Researcher: Which surface does this minibinder cover on bacterial Cas2, the CRISPR-associated endoribonuclease?

The target is MYVLVVYDVAVKRIDKIRKLLKRQLNWVQNSVFEGELTSAGFEAMKKAISRVIKKDEDSVLIYKIKDEKWVNKTVIGLEKADTKNFL

The starting binder is GKLEIEIILLNGDDDEFPSKFKAKADKKKKFGSEADFYDFLLDLLFYFIKPVLKKLGGKDKKKKKKIKKRFKKHKDILIDFRDRLIKRKQ

Predicted structure:
């Protein structure tokens, strides 16, 4: 499945969130990660995020996109993400 | 097959609210650009927030205001990302 993560996390926890997201996803820009995950990987990521964030200060929004064929049809998004990984 | 999108909001211990929203788009729907796709994601976020705010009602004004702030912050991040994509194409 394809996943887009947008986070609003306090500075003192940003490094922890970035570290756990980098294990499975690609950094796109400040506060935005994206990439392909298995169902098990997604559940593990979701649990890891929940353990790090603080309820009154932090928030994480996740778009879970089912149908990679549609995402591949818009090619521009996936190619830009791959290009950023080479840079 | 149809495009199926699920929106999930994580905020630590506040899982008592609806945290999921599923939307389906017609497979014939085509996005002219990556920016158009992010506009669609922004529209879905709006449809997600409405039922959440309605369920809260007037019972807890502080929690309702907090939820609105969180969605606005996420909305602003997505708008900035979409706008950067538009500028890179020009």
């Amino acid at each position: 499945m394809y996943v887009l993560v947008v986070y609003d996390v306090a500075v003192k926890r940003i490094d922890k969130i970035r570290k756990l997201l980098k294990r499975q996803l690609n950094w796109v820009q400040n506060s935005v990660f994206e990439g392909e995950l298995t169902s098990a990987g997604f559940e593990a990521m979701k649990k890891a995020i929940s353990r790090v964030i603080k309820k009154d200060e932090d928030s994480v929004l996740i778009y879970k996109i089912k149908d990679e064929k549609w995402v591949n049809k818009t090619v521009i998004g996936l190619e830009k993400a791959d290009t950023k990984n080479f840079l | 097959g149809k495009l199926e999108i699920e929106i999930i909001l994580l905020n630590g211990d506040d899982d008592e609210f609806p945290s999921k929203f599923k939307a389906k788009a017609d497979k014939k729907k085509k996005f002219g650009s990556e920016a158009d796709f992010y506009d669609f994601l922004l529209d879905l976020l709006f449809y997600f927030i409405k039922p959440v705010l309605k369920k809260l009602g007037g019972k807890d004004k502080k929690k309702k205001k907090k939820i609105k702030k969180r969605f606005k912050k996420h909305k602003d991040i997505l708008i900035d990302f979409r706008d950067r994509l538009i500028k890179r194409k020009q």

Modeller: It covers the edge and face of a beta sheet. Its first strand pairs with target V60, I62, K64 and K66, while its helices lie across target L4, V6, L61 and Y63. All structures and outcomes here are computed, and none has been tested experimentally.

Researcher: The first trial is K2E/L42I/H74L. Binder K2 grazes target K66 and D67, L42 grazes Y63, and H74 hydrogen-bonds to V6 and S59. Would the variant be preferred over the starting design?

Modeller: Yes, it is predicted to bind better and becomes the reference. L74 gives up those bonds and nestles against target V6, Y7, S59 and L61. This largely greasy patch may suit leucine, though the mutations share the credit.

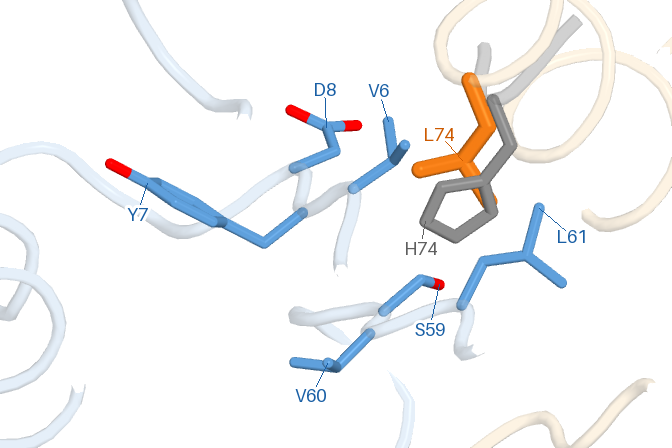
H74L beside target V6, Y7, S59 and L61, with the old side chain gray, the new orange and target residues blue. Throughout, dashed lines are the polar contacts of just the one model drawn; some don't hold up in repeat predictions, and the text doesn't count them.

Researcher: Binder E6 forms a salt bridge with target K64, I7 rests on L61 and Y63, and K89 has no steady partner. Does E6L/I7M/K89H make a better binder?

Modeller: No, a far worse one in the predictions, with no reliable placement on the target. Losing the salt bridge while reshaping its neighbour may unsettle the paired strand.

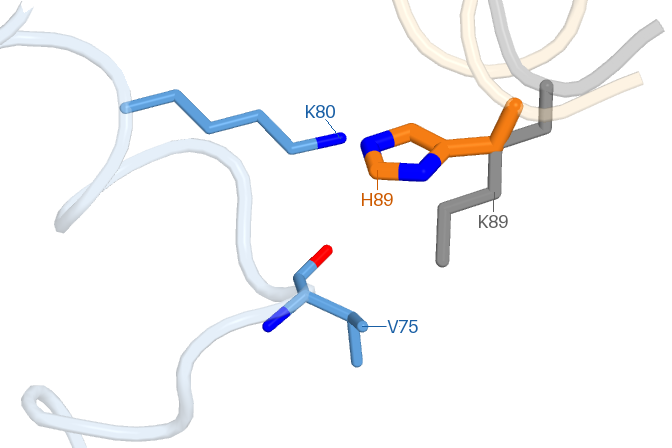
K89H near target V75 and K80, with the variant laid onto the earlier pose.

Researcher: Say we engineer in E34L/L41P/R84Q. Binder E34 pairs with target K80, L41 holds Y63, and R84 brushes Q29. Gain, loss, or no real change?

Modeller: A predicted loss. P41 keeps its contacts, but the binder shifts, and its Y38 loses a hydrogen bond to target E34. Proline may distort the first helix.

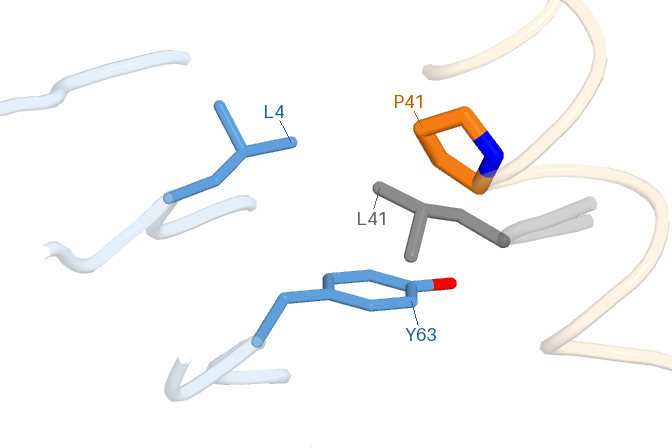
L41P beside target L4 and Y63.

Researcher: Binder L3 skims target I65 and D67, D13 skims S50 and K55, F37 leans on I65, and L78 on V6 and Y63. Would L3R/D13E/F37I/L78W be preferred over the reference?

Modeller: No, the reference is predicted to bind far better. R3 gains a salt bridge to target D67, but I37 leaves I65 and the pose moves. W78 keeps leucine's partners, though its bulk may crowd them.

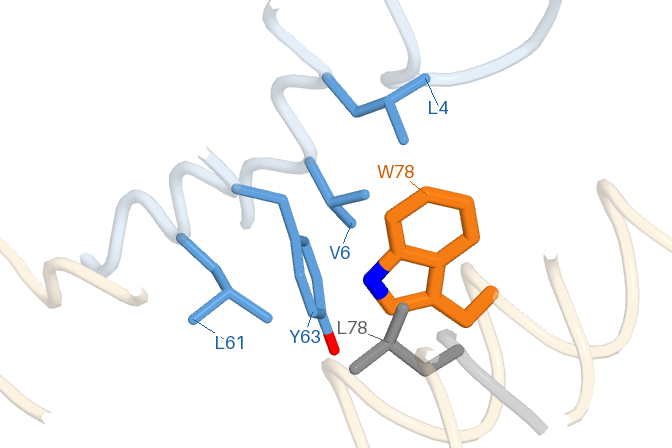
L78W among target L4, V6, L61 and Y63.

Researcher: Does I7N/E34L/K89E improve the binder? Again, I7 sits on target L61 and Y63, E34 pairs with K80, and K89 is free.

Modeller: No, predicted binding is worse. The pose shifts, L34 meets target G77, and N7 only grazes its partners. A polar amide probably suits that hydrophobic spot poorly.

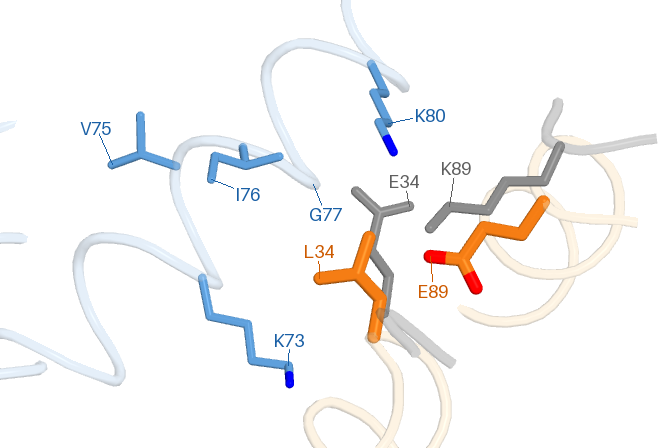
E34L and K89E near target V75, G77 and K80.

Researcher: Say we make E4Y/E6R/I42P. Binder E4 and E6 pair backbones with target K66 and K64, E6 adds its salt bridge, and I42 skims Y63. Gain, loss, or neither?

Modeller: A large predicted loss. The backbone bonds survive, but the salt bridge goes and the binder moves. Arginine facing lysine and proline within a helix are both plausible causes.

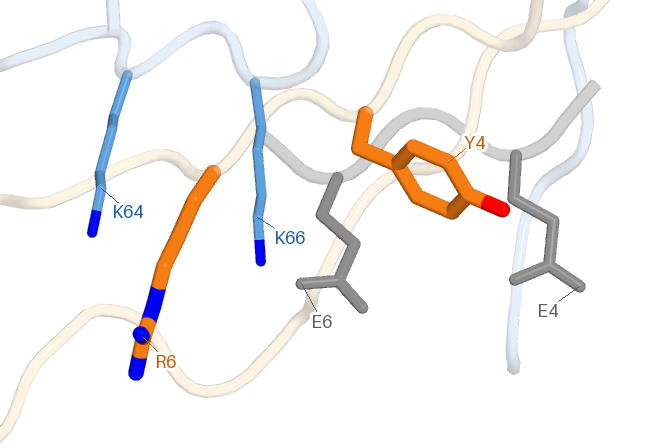
E6R and E4Y beside target K64 and K66, with the old binder laid onto the new pose.

Researcher: Binder E34 pairs with target K80, R70 touches D56 and hydrogen-bonds to D58 and S59, and R88 is free. Would E34I/R70K/R88Y be preferred?

Modeller: No, neither is predicted to bind better. K70 loses those bonds, while I34 finds target V75 and Y88 finds F86. The new hydrophobic contacts may offset the polar losses.

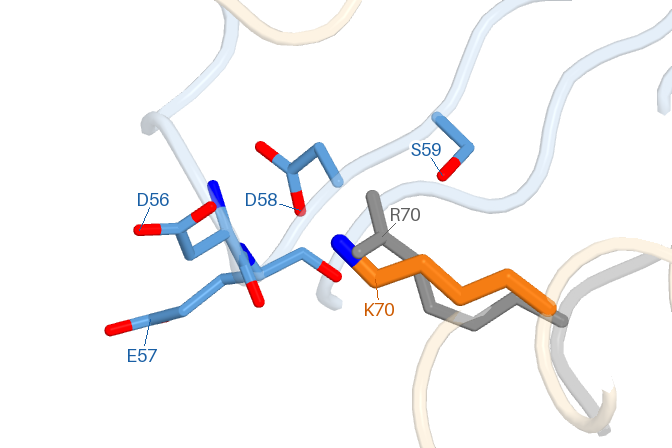
R70K beside target D56, E57, D58 and S59.

Researcher: Does I5L/E6D/L45K make a better binder? I5 brushes target Y63 through I65, E6 pairs with K64, and L45 rests on L61.

Modeller: No, a far worse one by prediction, without a dependable pose. Aspartate keeps the charge but has less reach and favors strands less, and K45 would put a charge against hydrophobic target L61. Either could matter.

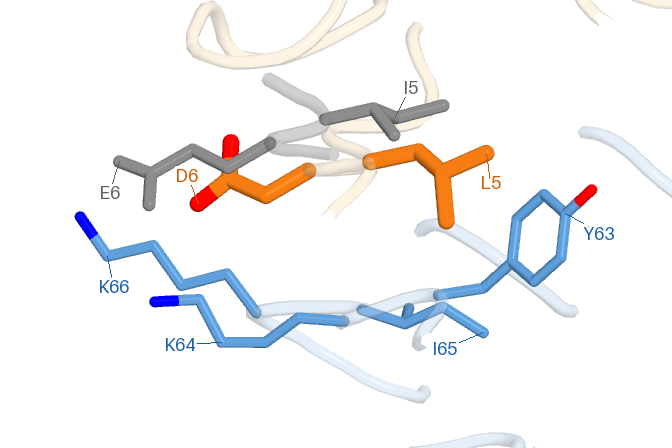
E6D and I5L beside target Y63, K64, I65 and K66.

Researcher: Say we introduce E34Q/L45R/L85H/R88W. Binder E34 pairs with target K80, L45 covers L61, and the other two lack steady partners. Which way does binding go?

Modeller: Toward a predicted loss. H85 reaches target V28, but Q34 loses the salt bridge and R45 leaves L61, again suggesting that charge is unwelcome there.

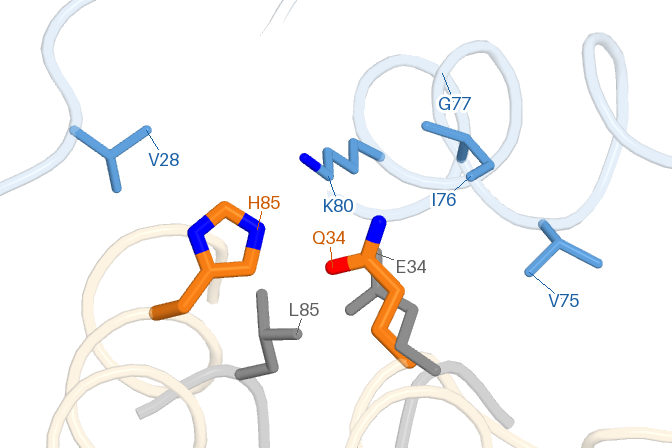
E34Q and L85H with target V28, V75 and K80.

Researcher: Would E34K/K73R/F81V/L85F be preferred? Binder E34 pairs with target K80, K73 touches D8, F81 covers V28, Q29 and V32, and L85 is free.

Modeller: Yes, it is predicted to bind better and is the new reference. K34 forms salt bridges with target E34 and E79, R73 forms one with D8, and F85 takes over V28 from the smaller V81. Better charge matching may help, though no mutation is isolated.

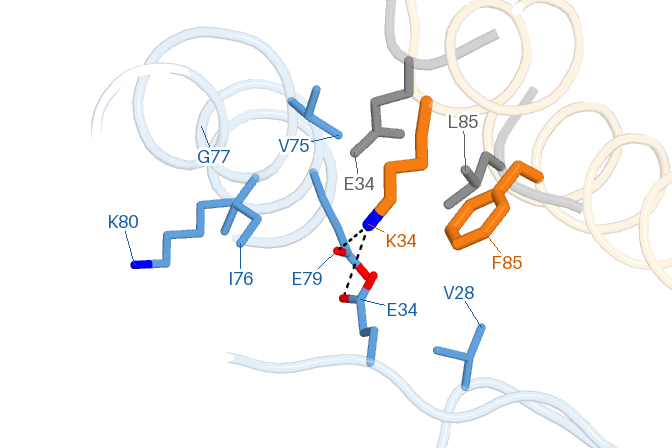
E34K and L85F with target V28, E34, E79 and K80.

Researcher: Binder I5 touches target I65, I7 touches Y63, L10 lies against K46, I49 and I62 while bonding to V60, and N11 skims the loop around D56. Does I5V/I7N/L10I/N11G improve things?

Modeller: No, predicted binding is far worse. G11 gains a backbone bond to target D56, but N7 loses contact, and I10 drops V60, K46 and I62. The strand probably loses its hydrophobic anchoring.

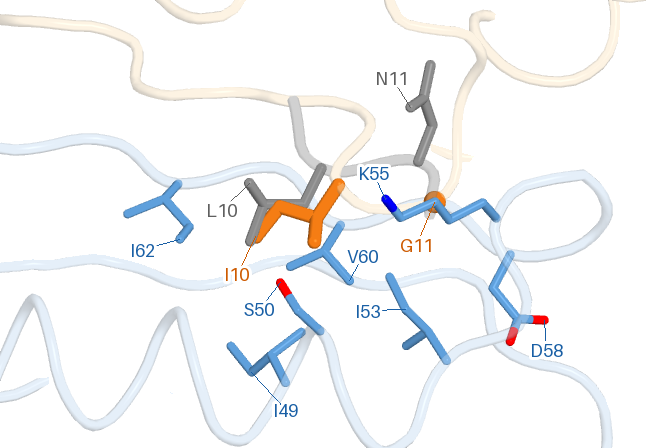
L10I and N11G near target I49, I53, V60 and I62.

Researcher: Say we try E16P/L41W/F85M/K89L. Binder E16 is free, L41 touches target L4 and Y63, F85 covers V28, and K89 grazes D82. Gain, loss, or no real change?

Modeller: No real change is predicted. W41 retains leucine's contacts, suggesting room for a larger hydrophobe, while M85 only brushes target V28.

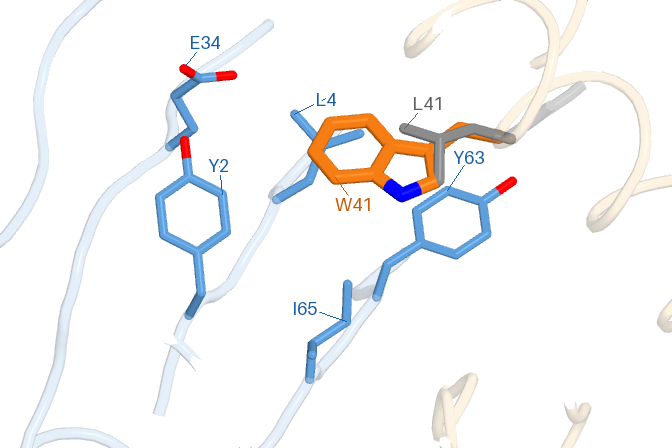
L41W among target Y2, L4, Y63 and I65.

Researcher: Binder I8 touches target F42 and bonds to I62, R70 touches D56, and R84 hydrogen-bonds to Q29. Would I8T/R70Y/R84F be preferred?

Modeller: No, the predictions put them about level. T8 loses target F42 but keeps the backbone bond, Y70 rests on S59, and F84 stays against Q29 without bonding. These side chains seem replaceable.

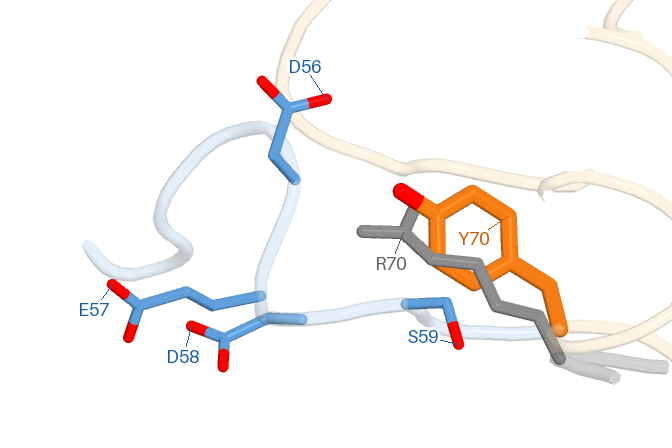
R70Y beside target D56, D58 and S59.

Researcher: Does I5V/D13K/K30P make a better binder? I5 touches target I65, D13 grazes K55, and K30 grazes T74.

Modeller: Yes, the predictions say it does, and it becomes the reference. V5 keeps target I65, K13 bonds backbone to backbone with S50, and P30 lies against W70. The pose shifts, bringing binder I7 and L9 onto target L61. The loop mutations may help seat the strand.

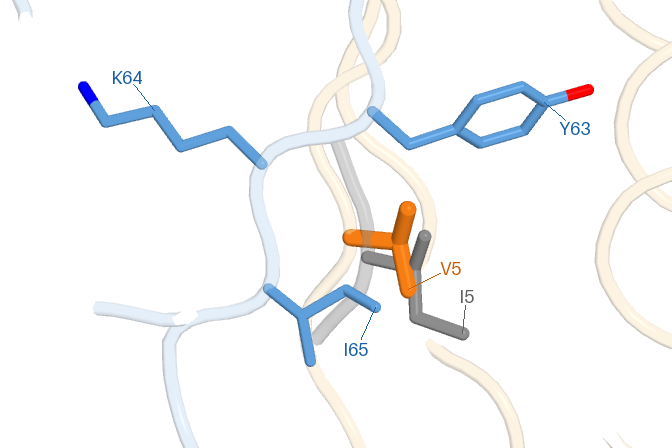
I5V beside target Y63, K64 and I65.

Researcher: Say we add I7V/L10F/P30F/I42V. Binder I7 touches target L61 and Y63, L10 sits among K46, I49, V60 and I62, P30 meets W70, and I42 skims Y63. Gain or loss, if either?

Modeller: A predicted loss. F30 keeps target W70, but V7 loses L61, and F10 trades its side-chain contact with V60 for S50. Both strand residues may fit less snugly.

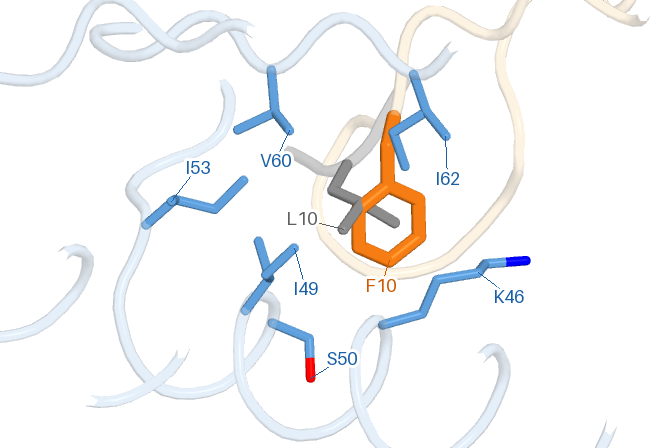
L10F among target K46, I49, S50, V60 and I62.

Researcher: Would L3I/L10I/N11G/D80E be preferred? Binder L3 touches target I65 and W70, L10 fills that same pocket, and N11 and D80 hydrogen-bond to D56 and Q29, respectively.

Modeller: No, the reference is predicted to bind better. I3 loses target I65, I10 slips off K46 toward I53, and G11 and E80 forfeit their hydrogen bonds. Several small losses probably add up.

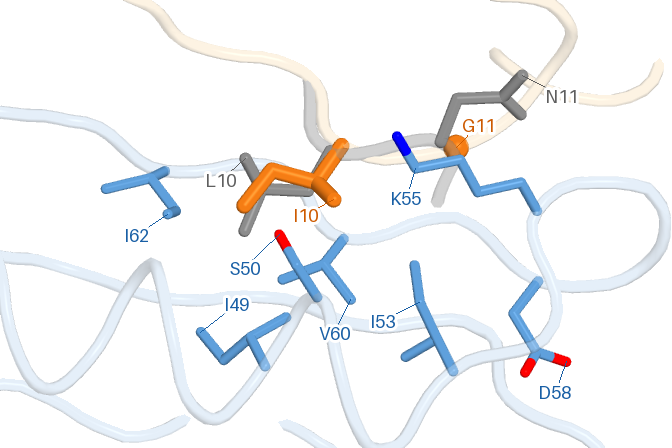
L10I and N11G near target I49, I53, K55 and I62.

Researcher: Binder E4 pairs with target K66, P30 meets W70, Y38 touches L4 and V32 and hydrogen-bonds to E34, and L41 holds L4 and Y63. Does E4Y/P30S/Y38W/L41F improve binding?

Modeller: No, it is predicted to be far worse. Y4 and F41 keep their partners, but S30 leaves target W70, W38 loses V32 and E34, and the pose shifts. Enlarging two neighbouring helix residues may crowd the sheet.

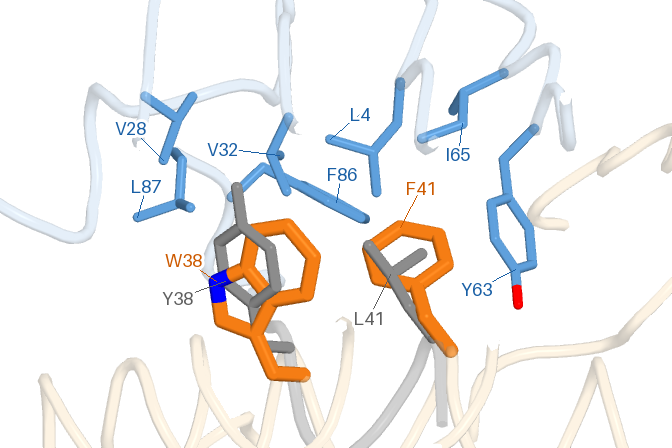
L41F and Y38W among target L4, V32, Y63 and L87.

Researcher: Which design is best overall?

Modeller: The one combining K2E/L42I/H74L, E34K/K73R/F81V/L85F and I5V/D13K/K30P. It is predicted to bind far better than the start, with a confidently modelled interface.

Its sequence is GELEVEIILLNGKDDEFPSKFKAKADKKKPFGSKADFYDFLIDLLFYFIKPVLKKLGGKDKKKKKKIKKRFKRLKDILIDVRDRFIKRKQ

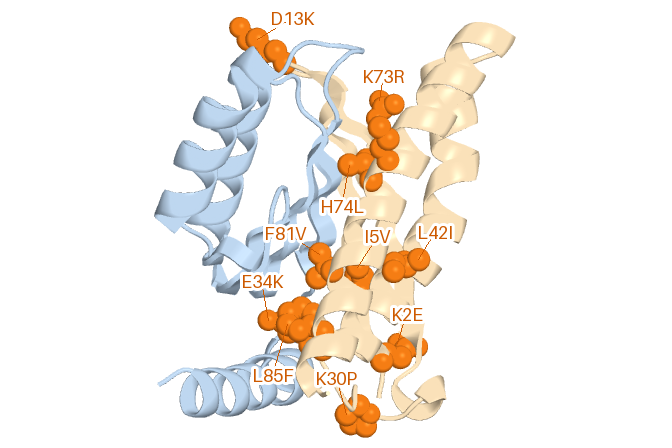
The final complex, with the target pale blue, the binder pale orange and side chains changed from the start as orange spheres.

Researcher: What does this target want from a binder?

Modeller: Mutations came in groups, so individual roles are inferred. The predictions favor a strand paired along target V60 to K66, with binder E6 facing K64, I7 against L61 and Y63, and L10 beside I49 and I62. They favor hydrophobic side chains at binder 41, 45, 74 and 78 over the sheet, at 37 against target I65, and at 3 and 30 against W70. Around that core, they favor binder K34 and Y38 facing target E34, R73 facing D8, and N11 bonding to D56.

Binder positions 8, 70 and 84 appear more forgiving. The predictions argue against replacing binder E6, I7 or L10, even conservatively, putting a positive charge at 45, or placing proline at 41 or 42 in the first helix.